Tuning a nanobody against a winged helix-turn-helix protein

The surface this nanobody covers lies on a winged helix-turn-helix domain-containing protein from Haloferacales. It takes in the target's N-terminal tail, the helices just after it, and a later helix that runs out into a loop. All structures and binding effects here are computed predictions, not measurements.

Target sequence: MSETWDAAGYIASSRYRLAVCKLLARNGPDLPSRIAEELDLAQPHVSRALSELRERDIVELLVPESQQKGRLYGLTGDGQAALARLRGQAVNVEFVDESRFPHANLLDYLLDAHESELRLAISHHEDRTDVYLAADAAARTHDEESISSLVASLETDGCDGVESSVVGRTTFVVRGLEGATLVQLPTDCDEDVFLSLERGADVSVESFVENCQAHLSTEN

Starting nanobody: EVQLVESGGGLVQPGGSLRLSCAASDYTPSTVGMGWYRQAPGKGREFVAAIFWGIYTYYADSVKGRFTISRDNSKNTVYLQMNSLRAEDTAVYYCAAAEEGAGDPNYWGQGTQVTVSS

This is the structural model for those sequences.
Amino acid sequence: MSETWDAAGYIASSRYRLAVCKLLARNGPDLPSRIAEELDLAQPHVSRALSELRERDIVELLVPESQQKGRLYGLTGDGQAALARLRGQAVNVEFVDESRFPHANLLDYLLDAHESELRLAISHHEDRTDVYLAADAAARTHDEESISSLVASLETDGCDGVESSVVGRTTFVVRGLEGATLVQLPTDCDEDVFLSLERGADVSVESFVENCQAHLSTEN
Amino acid sequence: EVQLVESGGGLVQPGGSLRLSCAASDYTPSTVGMGWYRQAPGKGREFVAAIFWGIYTYYADSVKGRFTISRDNSKNTVYLQMNSLRAEDTAVYYCAAAEEGAGDPNYWGQGTQVTVSS
């Protein structure tokens, strides 16, 4: 009877193990002191997490055990596979202002033409998620946990979307949810843009999508 | 102490659907993971699905694409939506929960029977 988490659950059950694994996946092998600095964590927490992960063969020490300086750690193949099994995992949710959102032209358009309808904009990349929350009282009901849950529940249509030699590829998806209308705009194989709009907005979907796509293509 | 109560089990025909619920009493912020295991007669308990931090989900390969785990924080409740059920899904389903940092689930429910049979 398996009463322990498998490697994916073991990673996910500790904020320290999770953060360390995500950083190693993103940046490659690194030193405990560098990991601690990058994550803004106390080094003892990082060292404990690395030791725990090493016991489960999720990370490995890449230098001789006797080496006391430059102890480089990296994810094993099993560790990378386990991390990849966490749906929505590897996503670092960052709440950003208008100037830091990856698609500034799109966001400028949305705030100029659709300010009263826009609830949030998400740029979802495999290893990070940037979120712009529209200002006002509604923003206080969306924390990191709720946003990450929304993103994790969505399917990515990137390069794996519908293809047809007759009509082409999926260029957008619209989902009507009880509390919002969600518009998904694939930008390339590695990224989806999600826009959440107020329900009942008087917005032509086709016109809205065309304008958004135009502002995605003019990024400089 | 977190206590877990499962519901929603029953008898269903192949291809049918069930939704299991697990209500957690005294849920705390340190309870970071909740999930489902199952045990068929004569077999060990096997992992089904889990959700951590409200955002990280993962599934056993045998249920991926058919089962969906979700969480309702306002009711401290986790759901397992089971679609396209097969005879091999017949088992007692256990809700499990974990405190942060644990190497295993700390809390278990009493189980609910799911039977998939014509």
């Amino acid at each position: 009877m398996s009463e322990t988490w498998d490697a994916a659950g073991y990673i996910a059950s500790s904020r320290y193990r999770l953060a360390v694994c995500k950083l190693l996946a993103r940046n490659g092998p690194d030193l405990p002191s560098r990991i601690a600095e990058e994550l803004d964590l106390a080094q003892p927490h990082v060292s404990r997490a690395l030791s725990e992960l090493r016991e489960r063969d999720i990370v490995e020490l890449l230098v001789p055990e006797s080496q006391q300086k430059g102890r480089l750690y990296g994810l094993t193949g099993d560790g990378q596979a386990a991390l990849a099994r966490l749906r929505g995992q590897a996503v670092n949710v960052e709440f950003v202002d208008e100037s830091r959102f990856p698609h500034a032209n799109l966001l400028d358009y949305l705030l100029d033409a659709h300010e009263s309808e826009l609830r949030l904009a998400i740029s979802h990349h495999e290893d990070r998620t940037d979120v712009y929350l529209a200002a006002d009282a509604a923003a206080r009901t969306h924390d990191e946990e709720s946003i990450s849950s929304l993103v994790a529940s969505l399917e990515t249509d990137g390069c794996d979307g519908v293809e047809s030699s007759v009509v082409g590829r999926t260029t957008f998806v619209v989902r009507g949810l009880e509390g919002a209308t969600l518009v998904q705009l694939p930008t390339d194989c590695d990224e989806d843009v999600f826009l959440s709009l107020e329900r009942g907005a008087d917005v032509s979907v086709e016109s809205f999508v065309e304008n958004c796509q135009a502002h995605l293509s003019t990024e400089n | 102490e977190v206590q877990l109560v499962e519901s929603g089990g029953g008898l269903v025909q192949p291809g049918g659907s069930l939704r299991l619920s697990c209500a957690a009493s005294d849920y705390t912020p340190s309870t970071v993971g909740m999930g489902w295991y199952r045990q068929a007669p004569g077999k060990g308990r096997e992992f089904v699905a889990a959700i951590f931090w409200g955002i990280y989900t993962y599934y056993a390969d045998s249920v991926k694409g058919r089962f969906t785990i979700s969480r309702d924080n306002s009711k401290n409740t986790v759901y397992l939506q089971m679609n396209s059920l097969r005879a091999e899904d017949t088992a007692v389903y256990y809700c499990a929960a974990a405190e942060e940092g644990a190497g295993d689930p700390n809390y278990w429910g009493q189980g609910t029977q799911v039977t998939v049979s014509s």

Numbering is sequential along each chain, with no antibody scheme. Every substitution is in the binder, and each variant is compared with the working design, the best so far.

Problem: How do G54K and Y58E together affect binding?

Solution: Negatively, by prediction. In CDR2, Gly54 has no steady contact, while Tyr58 hydrogen bonds to target Asp6 and lies against Ala8, Gly9, Arg85 and Leu86. Glutamate would replace that ring with a negative charge near Asp6, but the variant cannot be placed reliably, and neither substitution can be blamed alone.

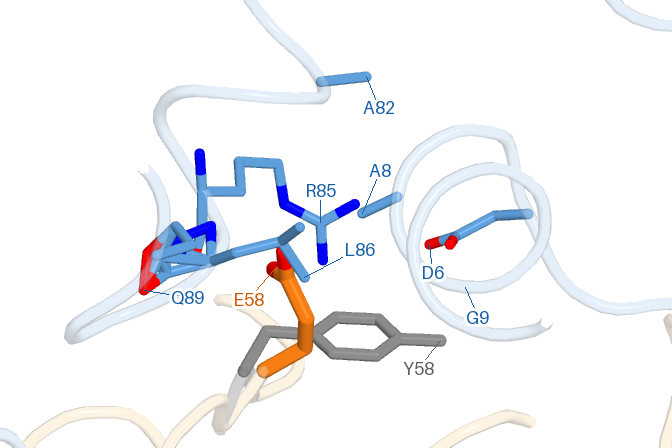
Y58E laid onto the earlier pose, with the old side chain gray, the new one orange, and target residues including Asp6, Arg85 and Leu86 blue. Dashes in these pictures mark polar contacts in a single prediction; only those that persist from model to model count as bonds in the text.

Problem: Where does G101E land relative to the working design?

Solution: Below it in predicted binding. The backbone of Gly101, in CDR3, hydrogen bonds to target Ser13 and Arg17. Glutamate bonds to target Ser14 instead and approaches target Glu52, which may repel it. Binder Ala102 also loses its bond to Ser13.

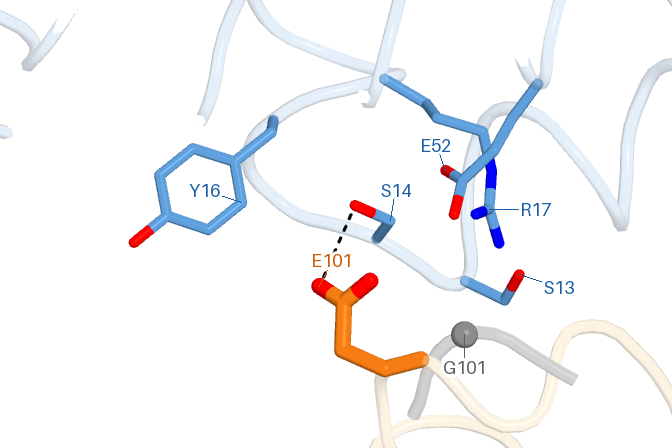
G101E with target Ser13, Ser14, Arg17 and Glu52.

Problem: Is the variant with I55Y and Y56T a stronger binder?

Solution: No, it is predicted to be weaker. In CDR2, position 55 leaves target Glu145, Ser148 and Ser149 for Glu126 and a backbone bond with Gln89. Tyr56 rests on target Leu18 and hydrogen bonds to Lys22, whereas threonine touches Leu86 instead. The lost ring may matter, though the substitutions are not separated here.

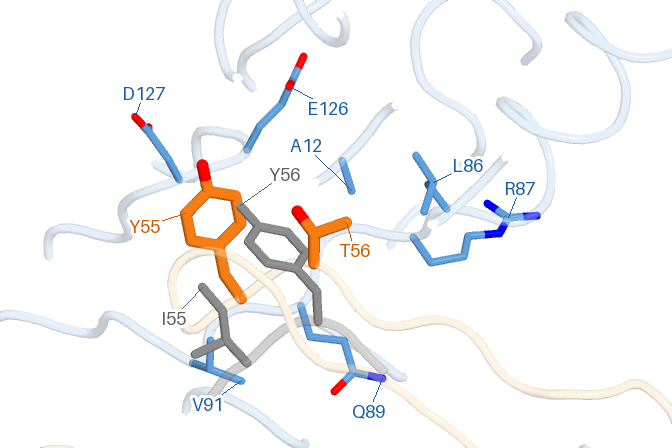
I55Y and Y56T with target Leu86, Gln89 and Glu126.

Problem: Is E99Q harmful or helpful to the complex?

Solution: Neither; it is modelled as roughly neutral. Both side chains at this CDR3 position only graze target Ser13, so the charge probably matters little. Elsewhere, binder Asp104 gains a salt bridge to target Arg56, while binder Gly101 loses its bond to target Arg17. Glu99 stays.

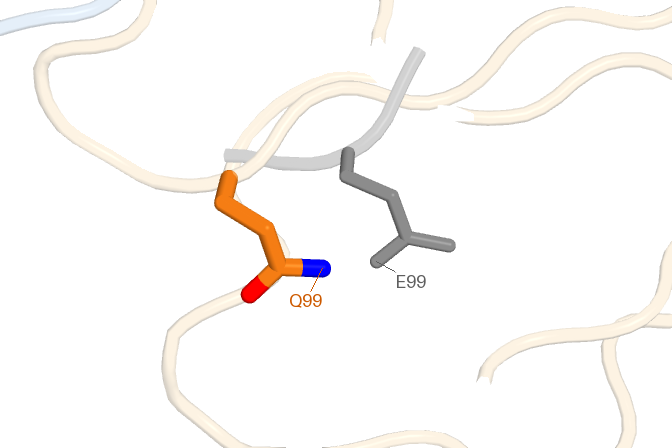
E99Q, with no target residue close enough to draw.

Problem: Could G101Y boost affinity for the target?

Solution: No, it is expected to reduce binding. Tyrosine leans on target Ser14 and Tyr16 but gives up glycine's backbone bonds to Ser13 and Arg17. Glutamate loses those too, suggesting that this part of the loop needs glycine's small size or flexibility.

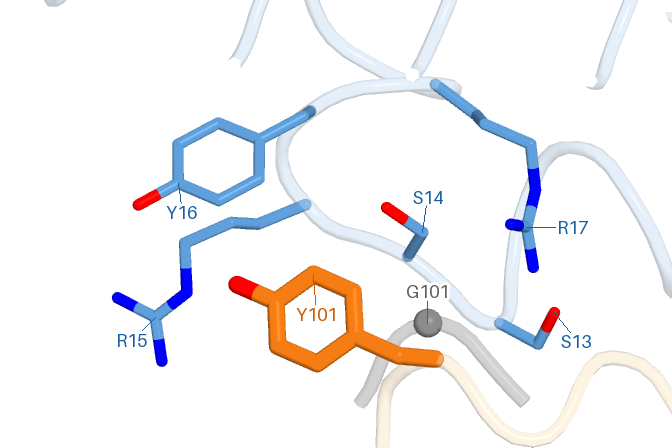
G101Y with target Ser13, Ser14, Tyr16 and Arg17.

Problem: Is this binder improved by Y58F?

Solution: It appears not; predicted binding holds level, and Tyr58 stays. Removing the hydroxyl removes the bond to target Asp6, but the ring still covers Ala8, Gly9, Arg85 and Leu86. The hydroxyl therefore seems dispensable.

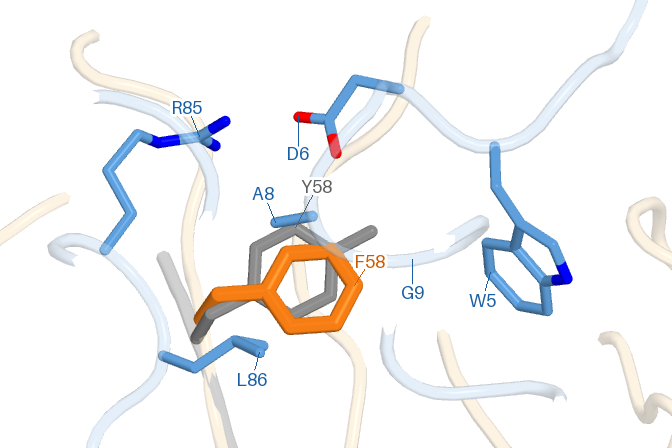
Y58F with target Asp6, Ala8, Gly9, Arg85 and Leu86.

Problem: How would you describe the impact of I55T?

Solution: Negligible, by prediction, so it is not kept. Isoleucine's packing against target Glu145, Ser148 and Ser149 gives way to a backbone bond with Gln89, apparently an even trade.

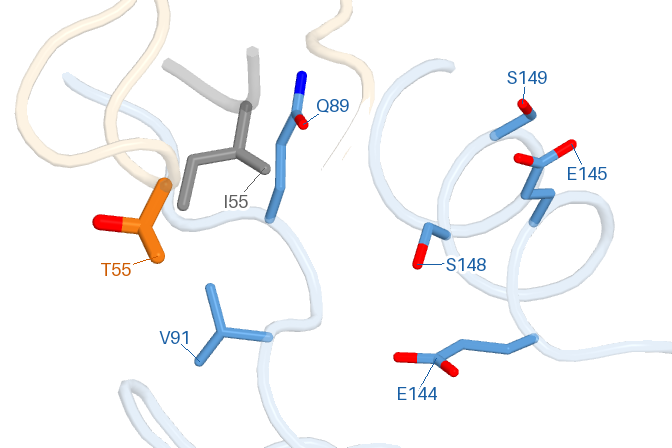
I55T with target Gln89, Glu145, Ser148 and Ser149.

Problem: Where does G103V land relative to the working design?

Solution: Above it in predicted binding, and it is carried forward. This CDR3 position keeps its backbone bond with target Trp5, and valine adds a nonpolar contact with Tyr10. The framework shifts too: binder Tyr37 hydrogen bonds to target Glu3, and binder Arg45 forms a salt bridge with it. The gain may therefore extend beyond the valine itself.

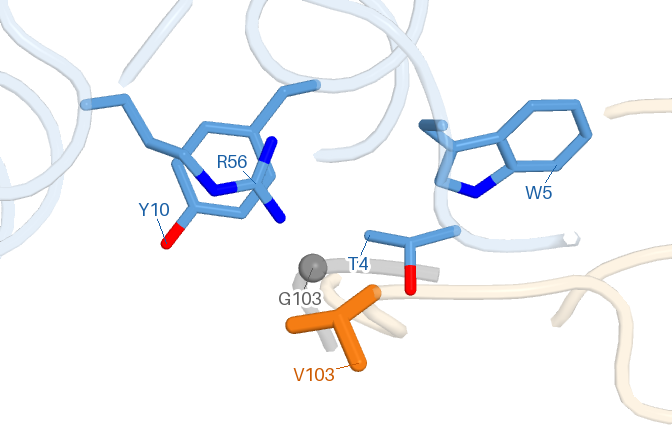
G103V with target Trp5 and Tyr10.

Problem: Is the I55K variant a stronger binder than the working design?

Solution: Yes, it is predicted to be stronger, and Lys55 joins Val103. In the working design, Ile55 only skims the target. Lysine makes a backbone bond with target Gln89, lies along Val91 and hydrogen bonds to the backbone of Glu126. Threonine also makes the Gln89 bond without a gain, so lysine's long reach is the likelier benefit.

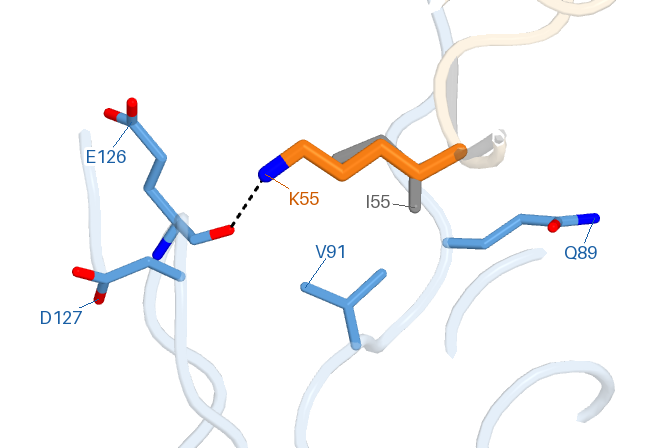
I55K with target Gln89, Val91 and Glu126, the old binder laid onto the new pose.

Problem: Are Y58N and D104S together harmful or helpful?

Solution: Helpful, as modelled, and both are kept. Asn58 trades the ring's packing for hydrogen bonds to target Asp6 and Arg85, and binder Asp61 gains a salt bridge to Arg85. A neutral amide plausibly suits these oppositely charged neighbors. Position 104, in CDR3, only brushes the target's tail before and after, but its share of the gain cannot be separated.

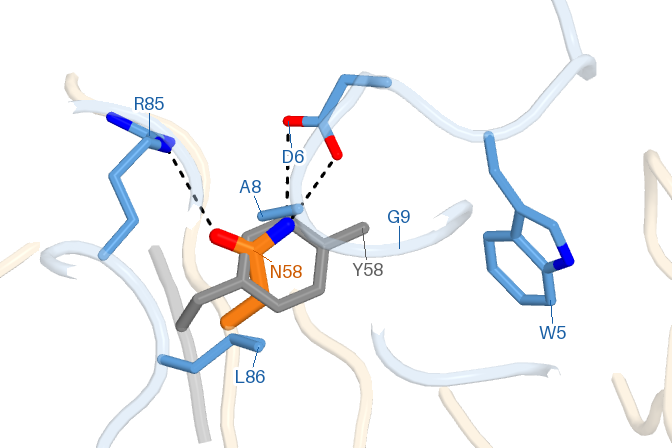
Y58N with target Asp6 and Arg85.

Problem: Could Y59W boost affinity for the target?

Solution: No, binding is expected to stay level, and Tyr59 remains. This CDR2 position bonds to target Arg85 through its backbone with either side chain. The larger ring adds contact with target Arg87 to no evident benefit.

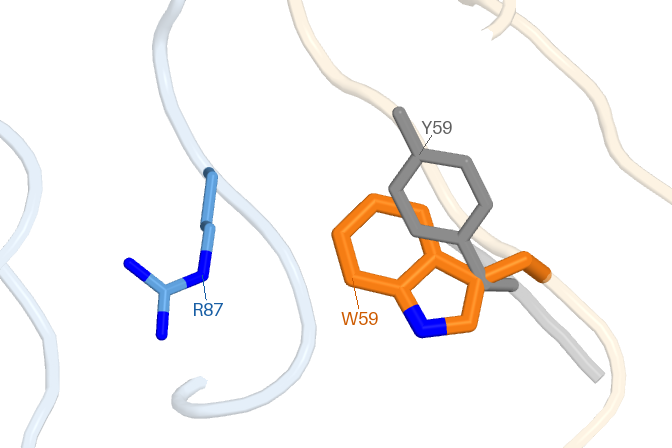
Y59W with target Arg87.

Problem: Is this binder improved by Y56D?

Solution: It appears not; predicted binding worsens sharply. Tyr56 sits against target Leu18 and Gly88 and bonds to Lys22, while aspartate hardly reaches any of them. Binder Lys55 also slips off target Val91. A negative charge near Lys22 seems no substitute for the ring's length and surface.

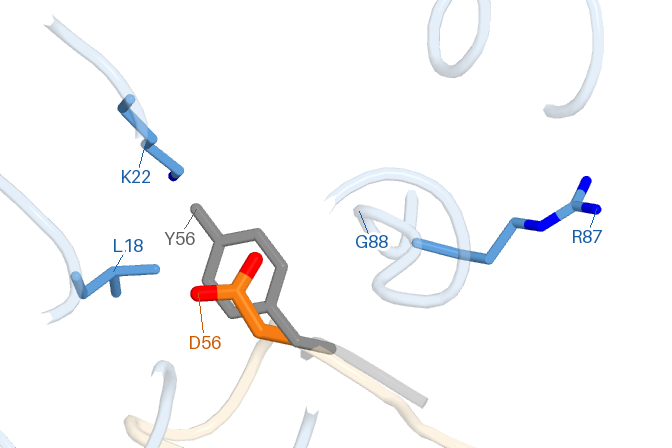
Y56D with target Leu18, Lys22 and Gly88.

Problem: How would you describe the impact of V103I?

Solution: Negligible, by prediction, so Val103 stays. Both residues keep the backbone bond with target Trp5. Isoleucine touches target Tyr10, a contact valine no longer shows in the working design, so that packing alone seems to count for little.

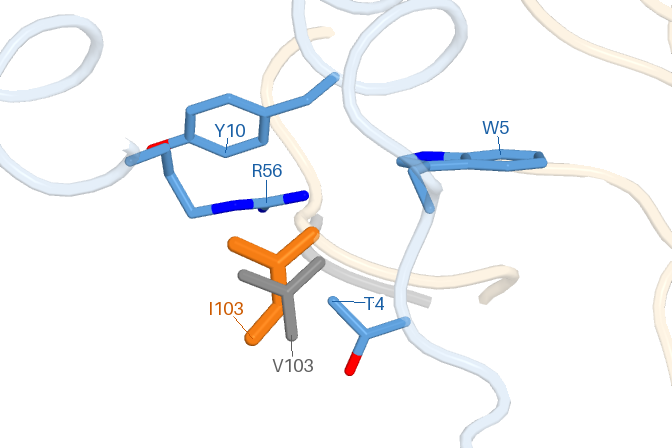
V103I with target Trp5 and Tyr10.

Problem: Where does the variant with F52L and P105R land?

Solution: Far below the working design in predicted binding. Phe52, in CDR2, covers target Trp5, Gly9, Ala12 and Ser13, and Pro105, in CDR3, also rests on Trp5. Shrinking one and charging the other could disrupt this nonpolar cluster, but no dependable pose emerges to show how.

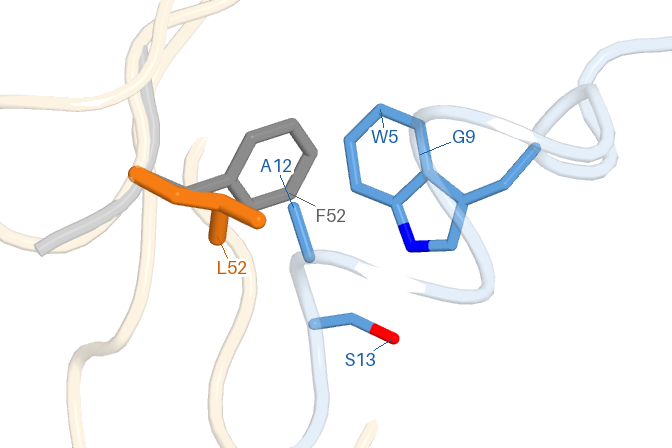
F52L laid onto the earlier pose, with target Trp5, Gly9, Ala12 and Ser13.

Problem: Is the variant with F52I and G101N a stronger binder?

Solution: No, it is predicted to be far weaker. It removes the ring beside target Trp5 and replaces the glycine that bonds to the backbone of target Ser13. Either change could be costly, and the new pose is too uncertain to interpret.

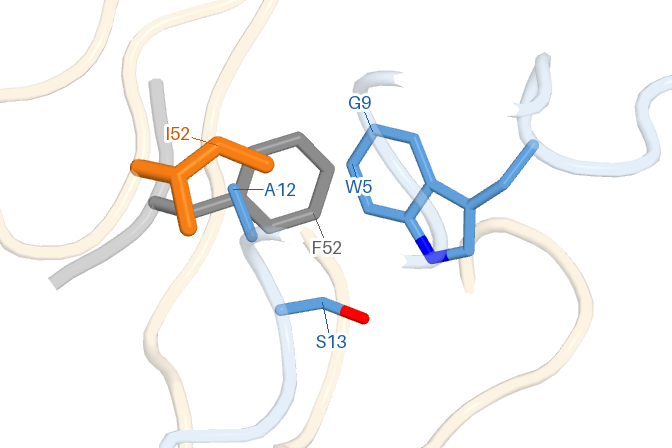
F52I with target Trp5, Gly9, Ala12 and Ser13.

Problem: Are K55Q and Y56S together harmful or helpful?

Solution: Very harmful, as modelled. Glutamine loses lysine's hold on target Gln89, Val91 and Glu126, and serine touches target Leu86 in place of Leu18, Gly88 and Lys22. Binder Trp53 also lets go of target Ala12 and Arg15, suggesting a wider disturbance of CDR2.

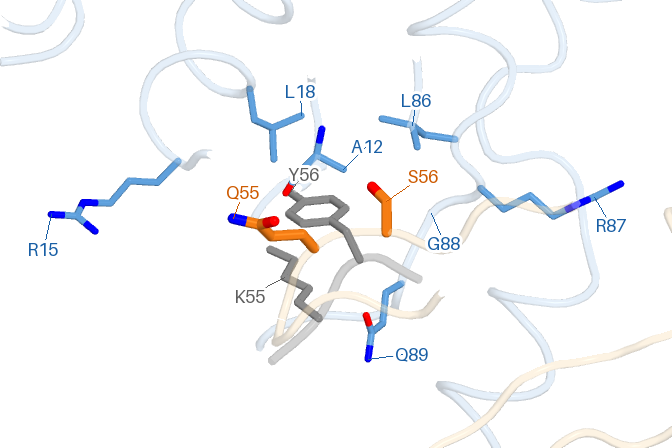
K55Q and Y56S with target Ala12, Arg15, Leu18, Leu86 and Gln89.

Problem: Could Y56K boost affinity for the target?

Solution: No, it is expected to reduce binding greatly. Lysine finds target Leu86 and a salt bridge with Glu155, but abandons tyrosine's contacts with Leu18, Gly88 and Lys22. Binder Trp53 again loses its contacts. A new salt bridge apparently cannot repay the loss of the ring.

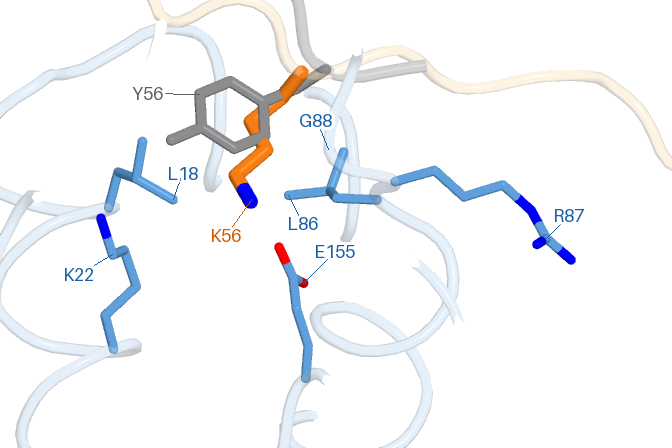
Y56K with target Leu18, Lys22, Leu86 and Glu155.

The best design carries I55K, Y58N, G103V and D104S. It is predicted to bind far better than the start, with moderate confidence in the modelled interface.

Final nanobody: EVQLVESGGGLVQPGGSLRLSCAASDYTPSTVGMGWYRQAPGKGREFVAAIFWGKYTNYADSVKGRFTISRDNSKNTVYLQMNSLRAEDTAVYYCAAAEEGAVSPNYWGQGTQVTVSS

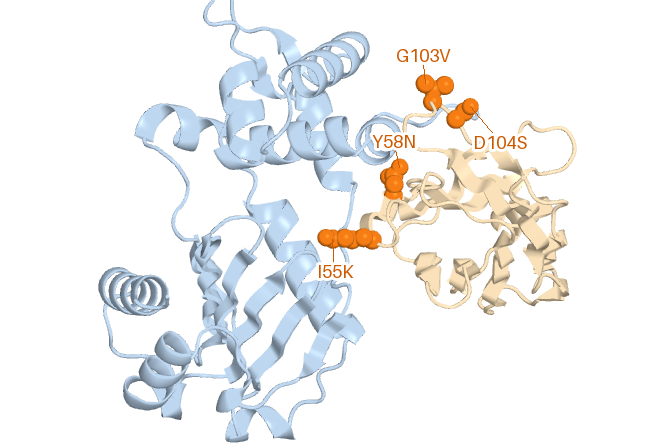
The final complex, with the target pale blue, the binder pale orange and the side chains that differ from the start as orange spheres.

The predictions favor a binder that surrounds target Trp5 and the adjoining helix with nonpolar groups, including binder Phe52 and Pro105, although those two are changed only alongside other substitutions. In CDR3 they favor glycine at 101 and valine or isoleucine at 103, both positions bonding through the backbone. In CDR2 they favor lysine at 55 reaching target Val91 and Glu126, tyrosine at 56 against target Leu18 and Lys22, and asparagine at 58, tested together with Ser104, between target Asp6 and Arg85.

They argue against short or charged replacements for binder Tyr56, larger residues at 101 and, less certainly, removing the ring at 52 or placing an acid at 58. On this surface, a new contact is a poor guide to predicted binding until it is weighed against the contacts it displaces.